Client: The target is a DUF559 domain-containing protein from Actinomycetota, possibly just one domain of it, and the binder is a nanobody.

Target sequence: MSALRRRDNVPELAVRRRLHARGLRYRVTWPVPGQRRRTIDIAFTRARVAVYIDGCFWHGCPLHGTMPRSNTAWWEAKLSANRARDASVTSQLEELGWTVMRFWEHESPDAVAERIYAVVCAPAM

Starting nanobody: QLQLVESGGGLVQPGGSLRLSCEASGFTVSRSLMYWYRQAPGKQRELVAFISPNGRVYYADSVKGRFTISRDNAKNTVYLQMNSLRPEDTAIYYCAKDILVGGGMEPYWGKGTPVTVSS

Co-folded model of the target and the binder:
């Protein structure tokens, strides 16, 4: 169990290391305001930037998300519920003034970190 | 139904100015990270500018000091004021917003508005 969870966290850690190397400070697994059981993977609380690194299987990645052949109705309902939850959390955070960025785990951590840095460090108008 | 409609492009001489508009519907511009991209013939689309929900702005080095991104929340519209235009600014300009696709986000593009800078 632990080895699989560590592999599932490798893309997030790769992004976090690059953010830290650039001098950014962030919170991990930060509670979504008003939602006790939901969290933000990487949160910049002063800049109000919320970042998610989404696993391809459980979040329906167009490139790597595959529907299992058996129990198709069950799996379709699971993926649909995950998508609805992602949309609900994103909408709630945006209503609270957060900028929400979501990336797939298969995206380059260098490219992802560069995009996050640009948004977090953009000067105020 | 999400929609982005760019306008304000056209033919202008070097040194001239244009103001592009992006009218949005189906979402609130002030709550979104909004982008301007451009694509010259034979080139990949490149980021020009963005404005975040809390008003932070970014400009590509090639346009910094000449272009200004802004928005009018009452009109649900994002603008790109382009001053001191150069021939290398010739491109189709796109307004964009990231939308959820499953768990990740992908850009949703407007149809674009062409800008030509030549004498």
């Amino acid at each position: 169990m632990s080895a699989l969870r560590r592999r599932d966290n490798v893309p997030e850690l790769a992004v976090r290391r690059r953010l830290h190397a650039r001098g950014l400070r962030y919170r991990v697994t930060w509670p979504v305001p008003g939602q006790r059981r939901r969290t933000i993977d990487i949160a910049f609380t002063r800049a109000r930037v919320a970042v998610y690194i989404d696993g391809c299987f459980w979040h329906g990645c167009p490139l790597h998300g595959t529907m299992p052949r058996s129990n198709t109705a069950w799996w379709e309902a699971k993926l649909s519920a995950n998508r609805a939850r992602d949309a609900s959390v994103t909408s709630q955070l945006e209503e609270l003034g957060w900028t929400v960025m979501r990336f797939w785990e298969h995206e380059s951590p260098d490219a992802v970190a560069e995009r996050i840095y640009a948004v977090v460090c953009a000067p105020a108008m | 139904q999400l929609q982005l409609v760019e306008s304000g492009g056209g033919l202008v001489q070097p040194g001239g100015s244009l103001r592009l508009s992006c009218e949005a519907s189906g979402f609130t511009v002030s709550r979104s990270l909004m982008y301007w991209y451009r694509q010259a013939p034979g080139k990949q689309r490149e980021l020009v500018a963005f404005i975040s929900p809390n008003g932070r702005v970014y400009y590509a080095d090639s346009v910094k000091g000449r272009f200004t991104i802004s928005r009018d929340n009452a009109k649900n519209t994002v603008y790109l004021q382009m001053n001191s235009l150069r021939p290398e600014d010739t491109a189709i300009y796109y307004c964009a917003k990231d939308i959820l696709v499953g768990g990740g986000m992908e850009p949703y593009w407007g149809k674009g508005t062409p800008v030509t800078v030549s004498s």

Where do they meet?

Consultant: The site spans the target's strand around T99 to R102, the helix carrying R115 and V119, and the tail from A122 to M125. All structures and binding effects here are computed, with none measured. Numbering is sequential along each chain, without an antibody scheme. Each variant is made from, and compared with, the incumbent, the best design so far.

Client: What does P53F do in CDR2?

Consultant: Predicted affinity falls. P53 rests against the target's T99, and with phenylalanine there is no reliable model of the complex. The larger ring may not fit, or the loop may need proline's rigidity.

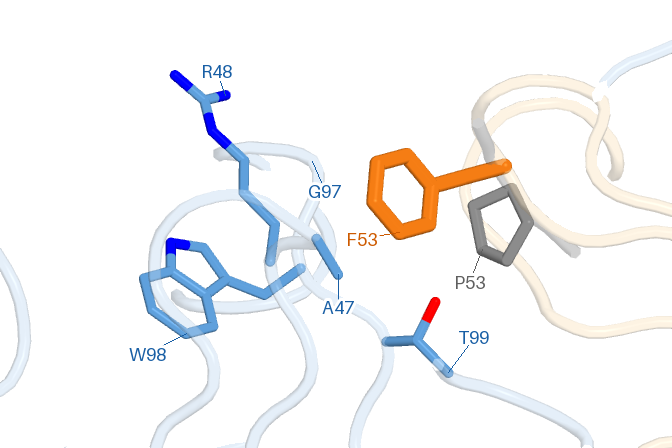
P53F near target A47 and T99, with the old side chain gray, the new one orange and target residues blue. Here and below, any dashes link polar atoms that lie close in one sampled model; the description keeps to bonds found in a majority of the models.

Client: And N54H in CDR2 with G104Y in CDR3?

Consultant: The pair is computed to be unfavorable. N54 hydrogen-bonds to the backbone of target A47, while G104 grazes target D54, R102 and W104. The variant's placement is uncertain, and either added ring could be responsible.

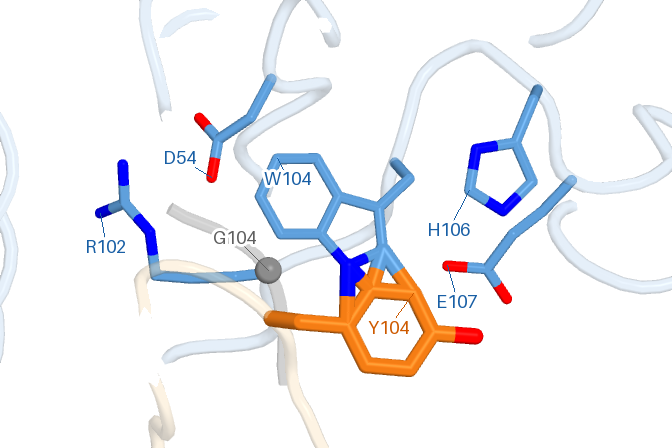
G104Y beside target D54, R102 and W104.

Client: What about G55M in CDR2?

Consultant: Predicted affinity rises sharply. Position 55 keeps its backbone hydrogen bond with target M125 and now packs against that residue too, plausibly burying nonpolar surface that glycine leaves open. Elsewhere, binder R31 gains a salt bridge with target E95. G55M is carried forward.

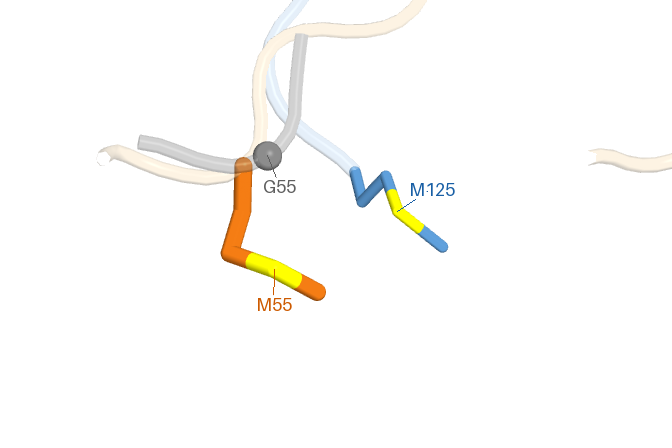
G55M beside target M125.

Client: How do V57P in CDR2 and V101L in CDR3 fare together?

Consultant: They are expected to reduce affinity. Proline still touches target M125 but loses valine's backbone hydrogen bond with P123, consistent with its missing amide hydrogen. Binder residue 101 makes only glancing contact either way. The nanobody also shifts, losing the salt bridge to target E95, and neither substitution can be blamed alone.

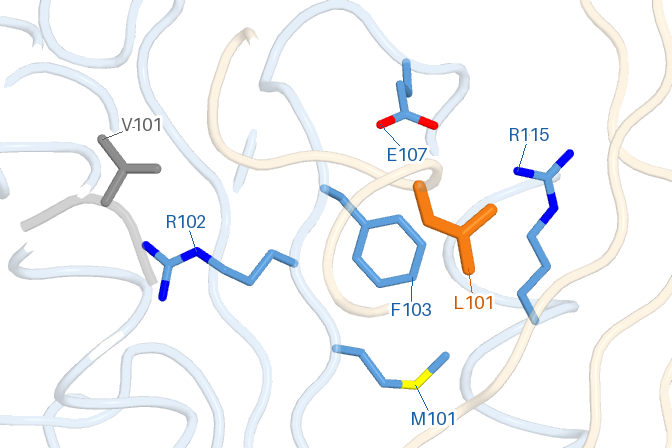
V101L near target R102 and F103, with the old binder laid onto the new pose.

Client: What about F50Y with Y58R, both in CDR2?

Consultant: Predicted affinity falls steeply. F50 lies on a nonpolar patch of target A118, V119 and A122, whereas Y58 only brushes A122. The variant has no dependable pose. A hydroxyl may suit that patch poorly, but its effect is not separated from arginine's.

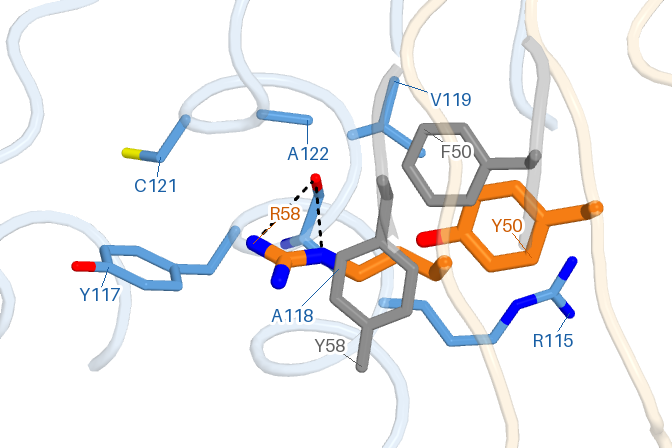
F50Y and Y58R near target A118, V119 and A122.

Client: And R56Y in the same loop?

Consultant: It is predicted to be very harmful. R56 hydrogen-bonds to the backbone of target A122 and lies along A122 and P123. With tyrosine, the complex cannot be modelled confidently; a stiff ring probably cannot reproduce arginine's flexible reach.

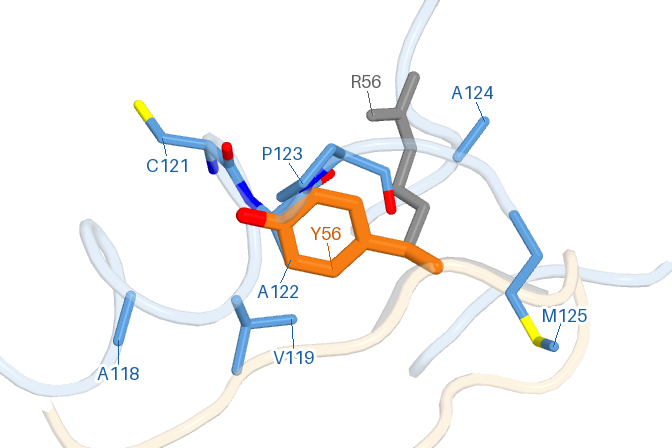
R56Y near target A122 and P123.

Client: What does V57T do next door?

Consultant: Predicted affinity decreases. Threonine keeps both the backbone bond with target P123 and the packing on M125, so the contacts do not explain the loss. Its hydroxyl may be less suited than a methyl to these nonpolar neighbors.

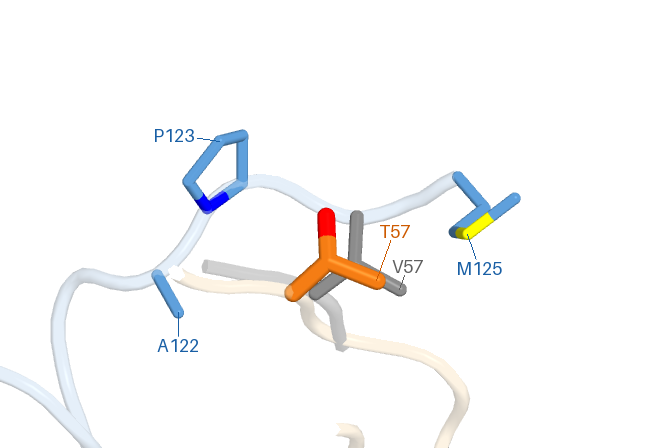
V57T beside target P123 and M125.

Client: How about G103R in CDR3?

Consultant: This is computed to be strongly unfavorable. The G103 backbone hydrogen-bonds to target H59 and R102, and no trustworthy pose emerges with arginine. The loop may approach too closely to accommodate a side chain.

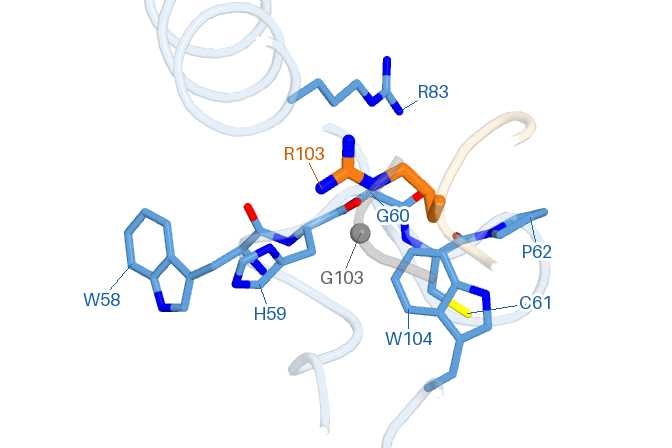
G103R near target H59, R83 and W104.

Client: Suppose V57T is paired with D98N in CDR3?

Consultant: Predicted affinity falls. T57 retains valine's contacts, but neutral N98 gives up the salt bridge with target R115. Binder M105 also loses packing on target M101 and a backbone bond with R102. Since V57T alone is unfavorable, the cost of removing the charge is unclear.

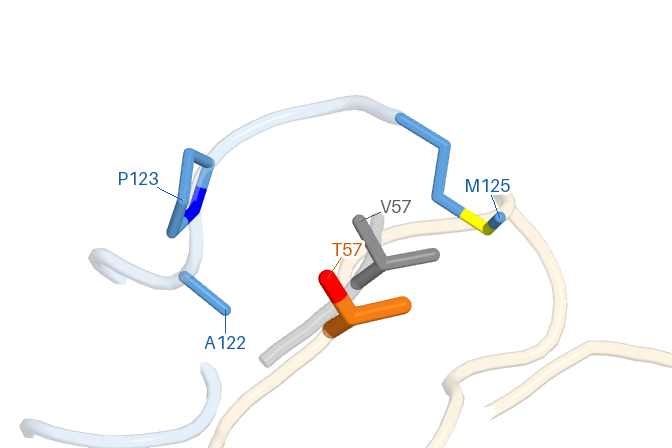
V57T near target A122, P123 and M125.

Client: What happens with L100Y in CDR3?

Consultant: It is expected to enhance affinity. Leucine contacts target A87 and R102; tyrosine keeps both, extends to R83 and D86, and hydrogen-bonds to D86. A ring with a polar tip seems well matched to this charged surface. The binder's backbone bonds also change: G102 gains one to target R83, and G103 trades target H59 and R102 for W104. L100Y joins G55M in the incumbent.

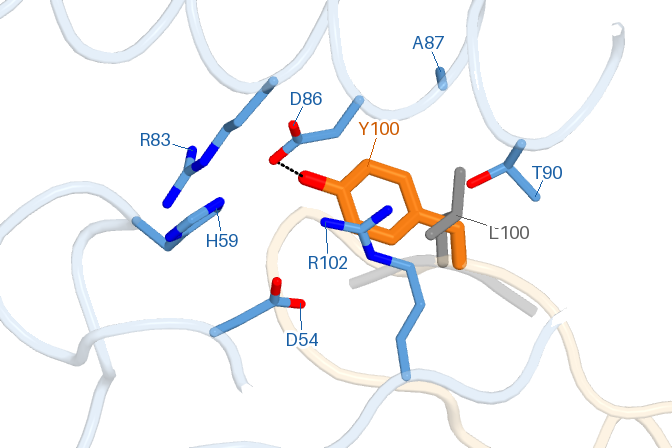
L100Y among target R83, D86, A87 and R102.

Client: And V57T on this incumbent?

Consultant: Predicted affinity decreases greatly. Valine holds target P123 and M125 as before, but this time the threonine variant cannot be placed reliably. The contacts leave the larger penalty unexplained.

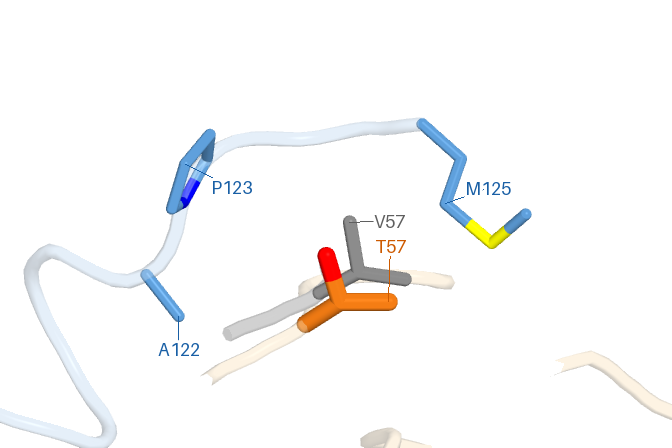
V57T alongside target P123 and M125.

Client: What about G104L in CDR3?

Consultant: It is predicted to be severely harmful. In the incumbent, the G104 backbone hydrogen-bonds to target D54. Leucine leaves the binding mode uncertain, perhaps because this turn needs glycine's small size or backbone freedom.

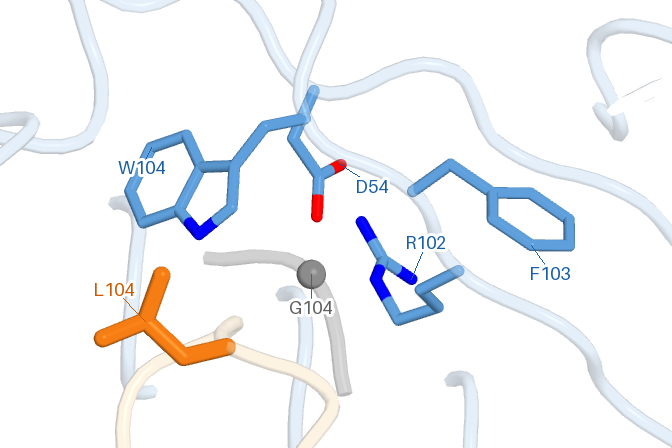
G104L near target D54, R102 and W104.

Client: How does L33F in CDR1 fare with F50I?

Consultant: Together they are expected to reduce affinity substantially. L33 sits against target T99 and V119, and F50 shares V119. Moving the aromatic ring between these positions yields no convincing complex. Shape may matter as well as hydrophobicity, though either substitution could dominate.

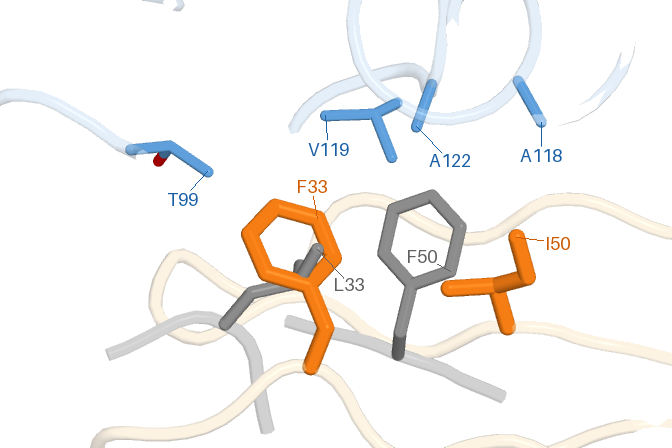
L33F and F50I near target T99, A118 and V119.

Client: And Y100T?

Consultant: Predicted affinity falls markedly. Threonine touches only target D86, losing tyrosine's hydrogen bond and its packing on R83, A87 and R102. The loop's backbone bonds to target R83 and W104 go too. Threonine appears too short to span this surface.

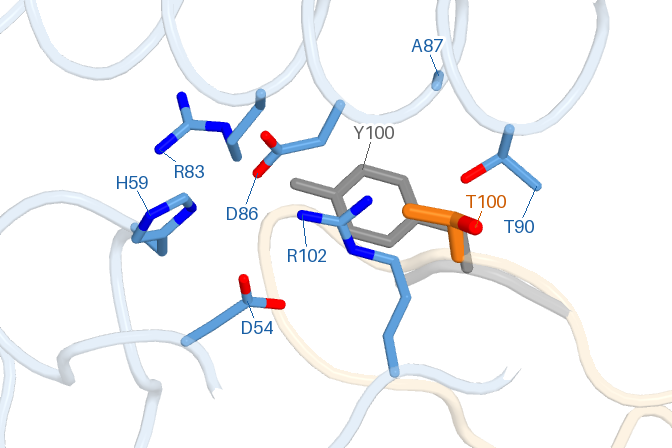
Y100T among target R83, D86, A87 and R102.

Client: What about R31H in CDR1 with M105Q in CDR3?

Consultant: Predicted affinity increases. H31 keeps contact with target E94 but lets go of E95. Q105 retains methionine's packing on target M101 and R102 and its backbone bond, stops packing on V100, and adds hydrogen bonds to the V100 and R102 backbone. An amide plausibly suits that strand edge, although neither substitution is tested alone. Both enter the incumbent, despite binder Y100 losing contact with target A87 and G102 its bond to target R83.

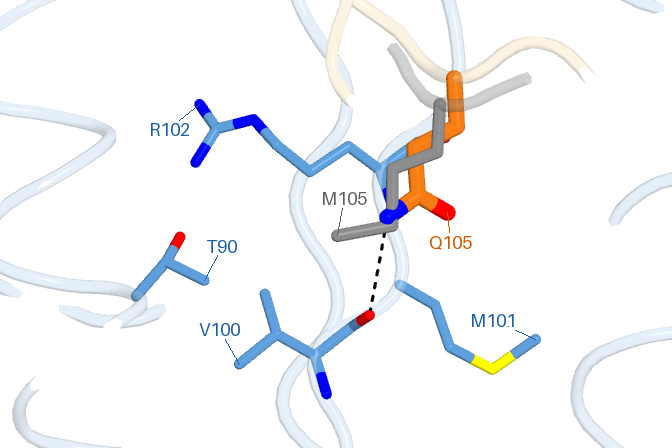
M105Q beside target V100, M101 and R102.

Client: What does G103A do?

Consultant: It is computed to be highly unfavorable. Alanine swaps glycine's bond to target W104 for bonds to D54 and R102, and adds packing on D54, H59, D86 and W104. Elsewhere, however, binder Y35 and D98 lose their hydrogen bond and salt bridge to target R115, and Y100 leaves target R83. Fitting one methyl seems to disturb more valuable contacts.

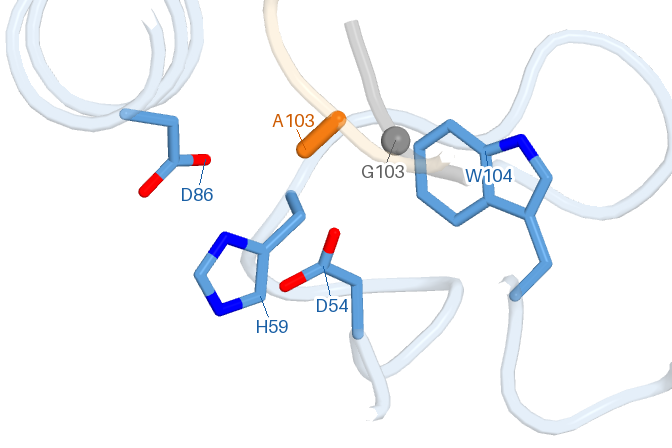
G103A among target D54, H59, D86 and W104.

Client: And N54Q?

Consultant: It is predicted to be harmless, with affinity about unchanged. The longer amide exchanges the bond to target A47 for bonds to the G97 backbone and T99, while binder Y35 loses its bond to target R115. These changes may cancel, and the incumbent keeps N54.

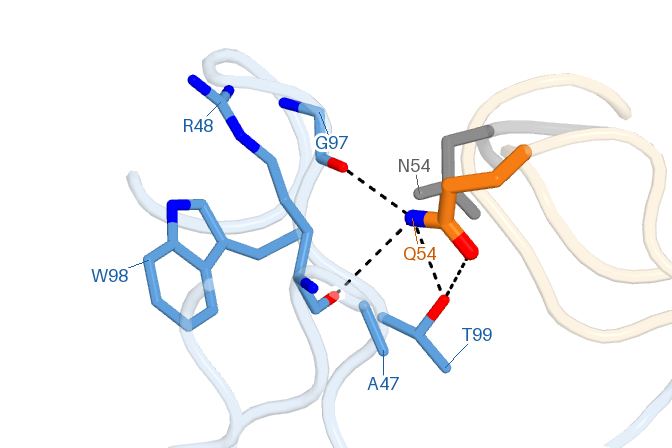
N54Q near target A47, G97 and T99.

Client: How does R56Y fare on this incumbent?

Consultant: Predicted affinity again falls sharply. Arginine still engages target A122 and P123, and tyrosine again gives no credible pose, suggesting that gains elsewhere do not make this contact dispensable.

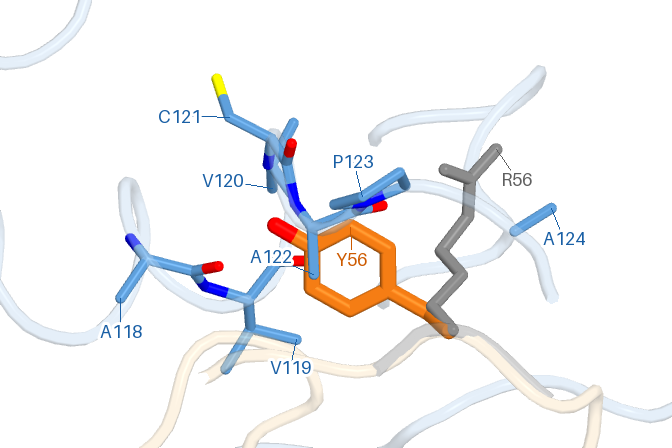
R56Y near target A122, P123 and A124.

Client: Which design is best overall?

Consultant: The one carrying R31H, G55M, L100Y and M105Q. Its predicted affinity is far above the start's, and its interface is modelled with confidence.

Its sequence: QLQLVESGGGLVQPGGSLRLSCEASGFTVSHSLMYWYRQAPGKQRELVAFISPNMRVYYADSVKGRFTISRDNAKNTVYLQMNSLRPEDTAIYYCAKDIYVGGGQEPYWGKGTPVTVSS

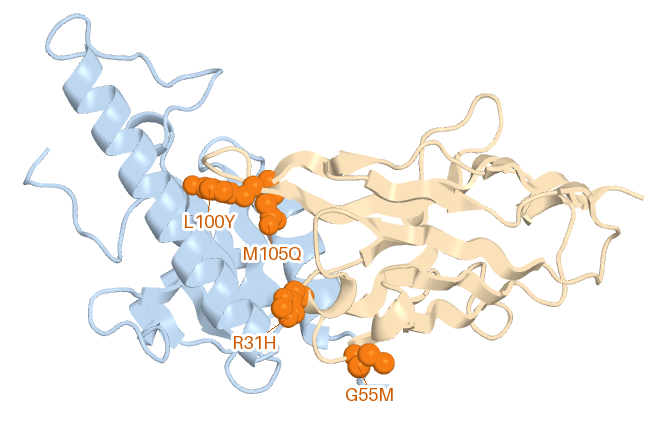
The whole complex, with the target pale blue, the binder pale orange and side chains that differ from the start as orange spheres.

Client: So what does this target want from a binder?

Consultant: Along the target's tail, the predictions favor CDR2 backbone hydrogen bonds supported by nonpolar M55 and V57, with arginine at 56. Binder L33 and F50 cover the patch around target V119, and compact P53 sits on target T99. Position 54 accepts either asparagine or glutamine.

On the more polar side, they favor a long, hydrogen-bonding aromatic at binder position 100, reaching target D86. Binder Y35 and acidic D98 hold target R115. Q105 offers an amide to the target's strand, though its support comes only in combination with H31.

They disfavor side chains at binder G103 and G104, threonine at 57 or 100, and the aromatic rings tried at 53 and 56. Extra local contacts are best judged against what the rest of the interface gives up.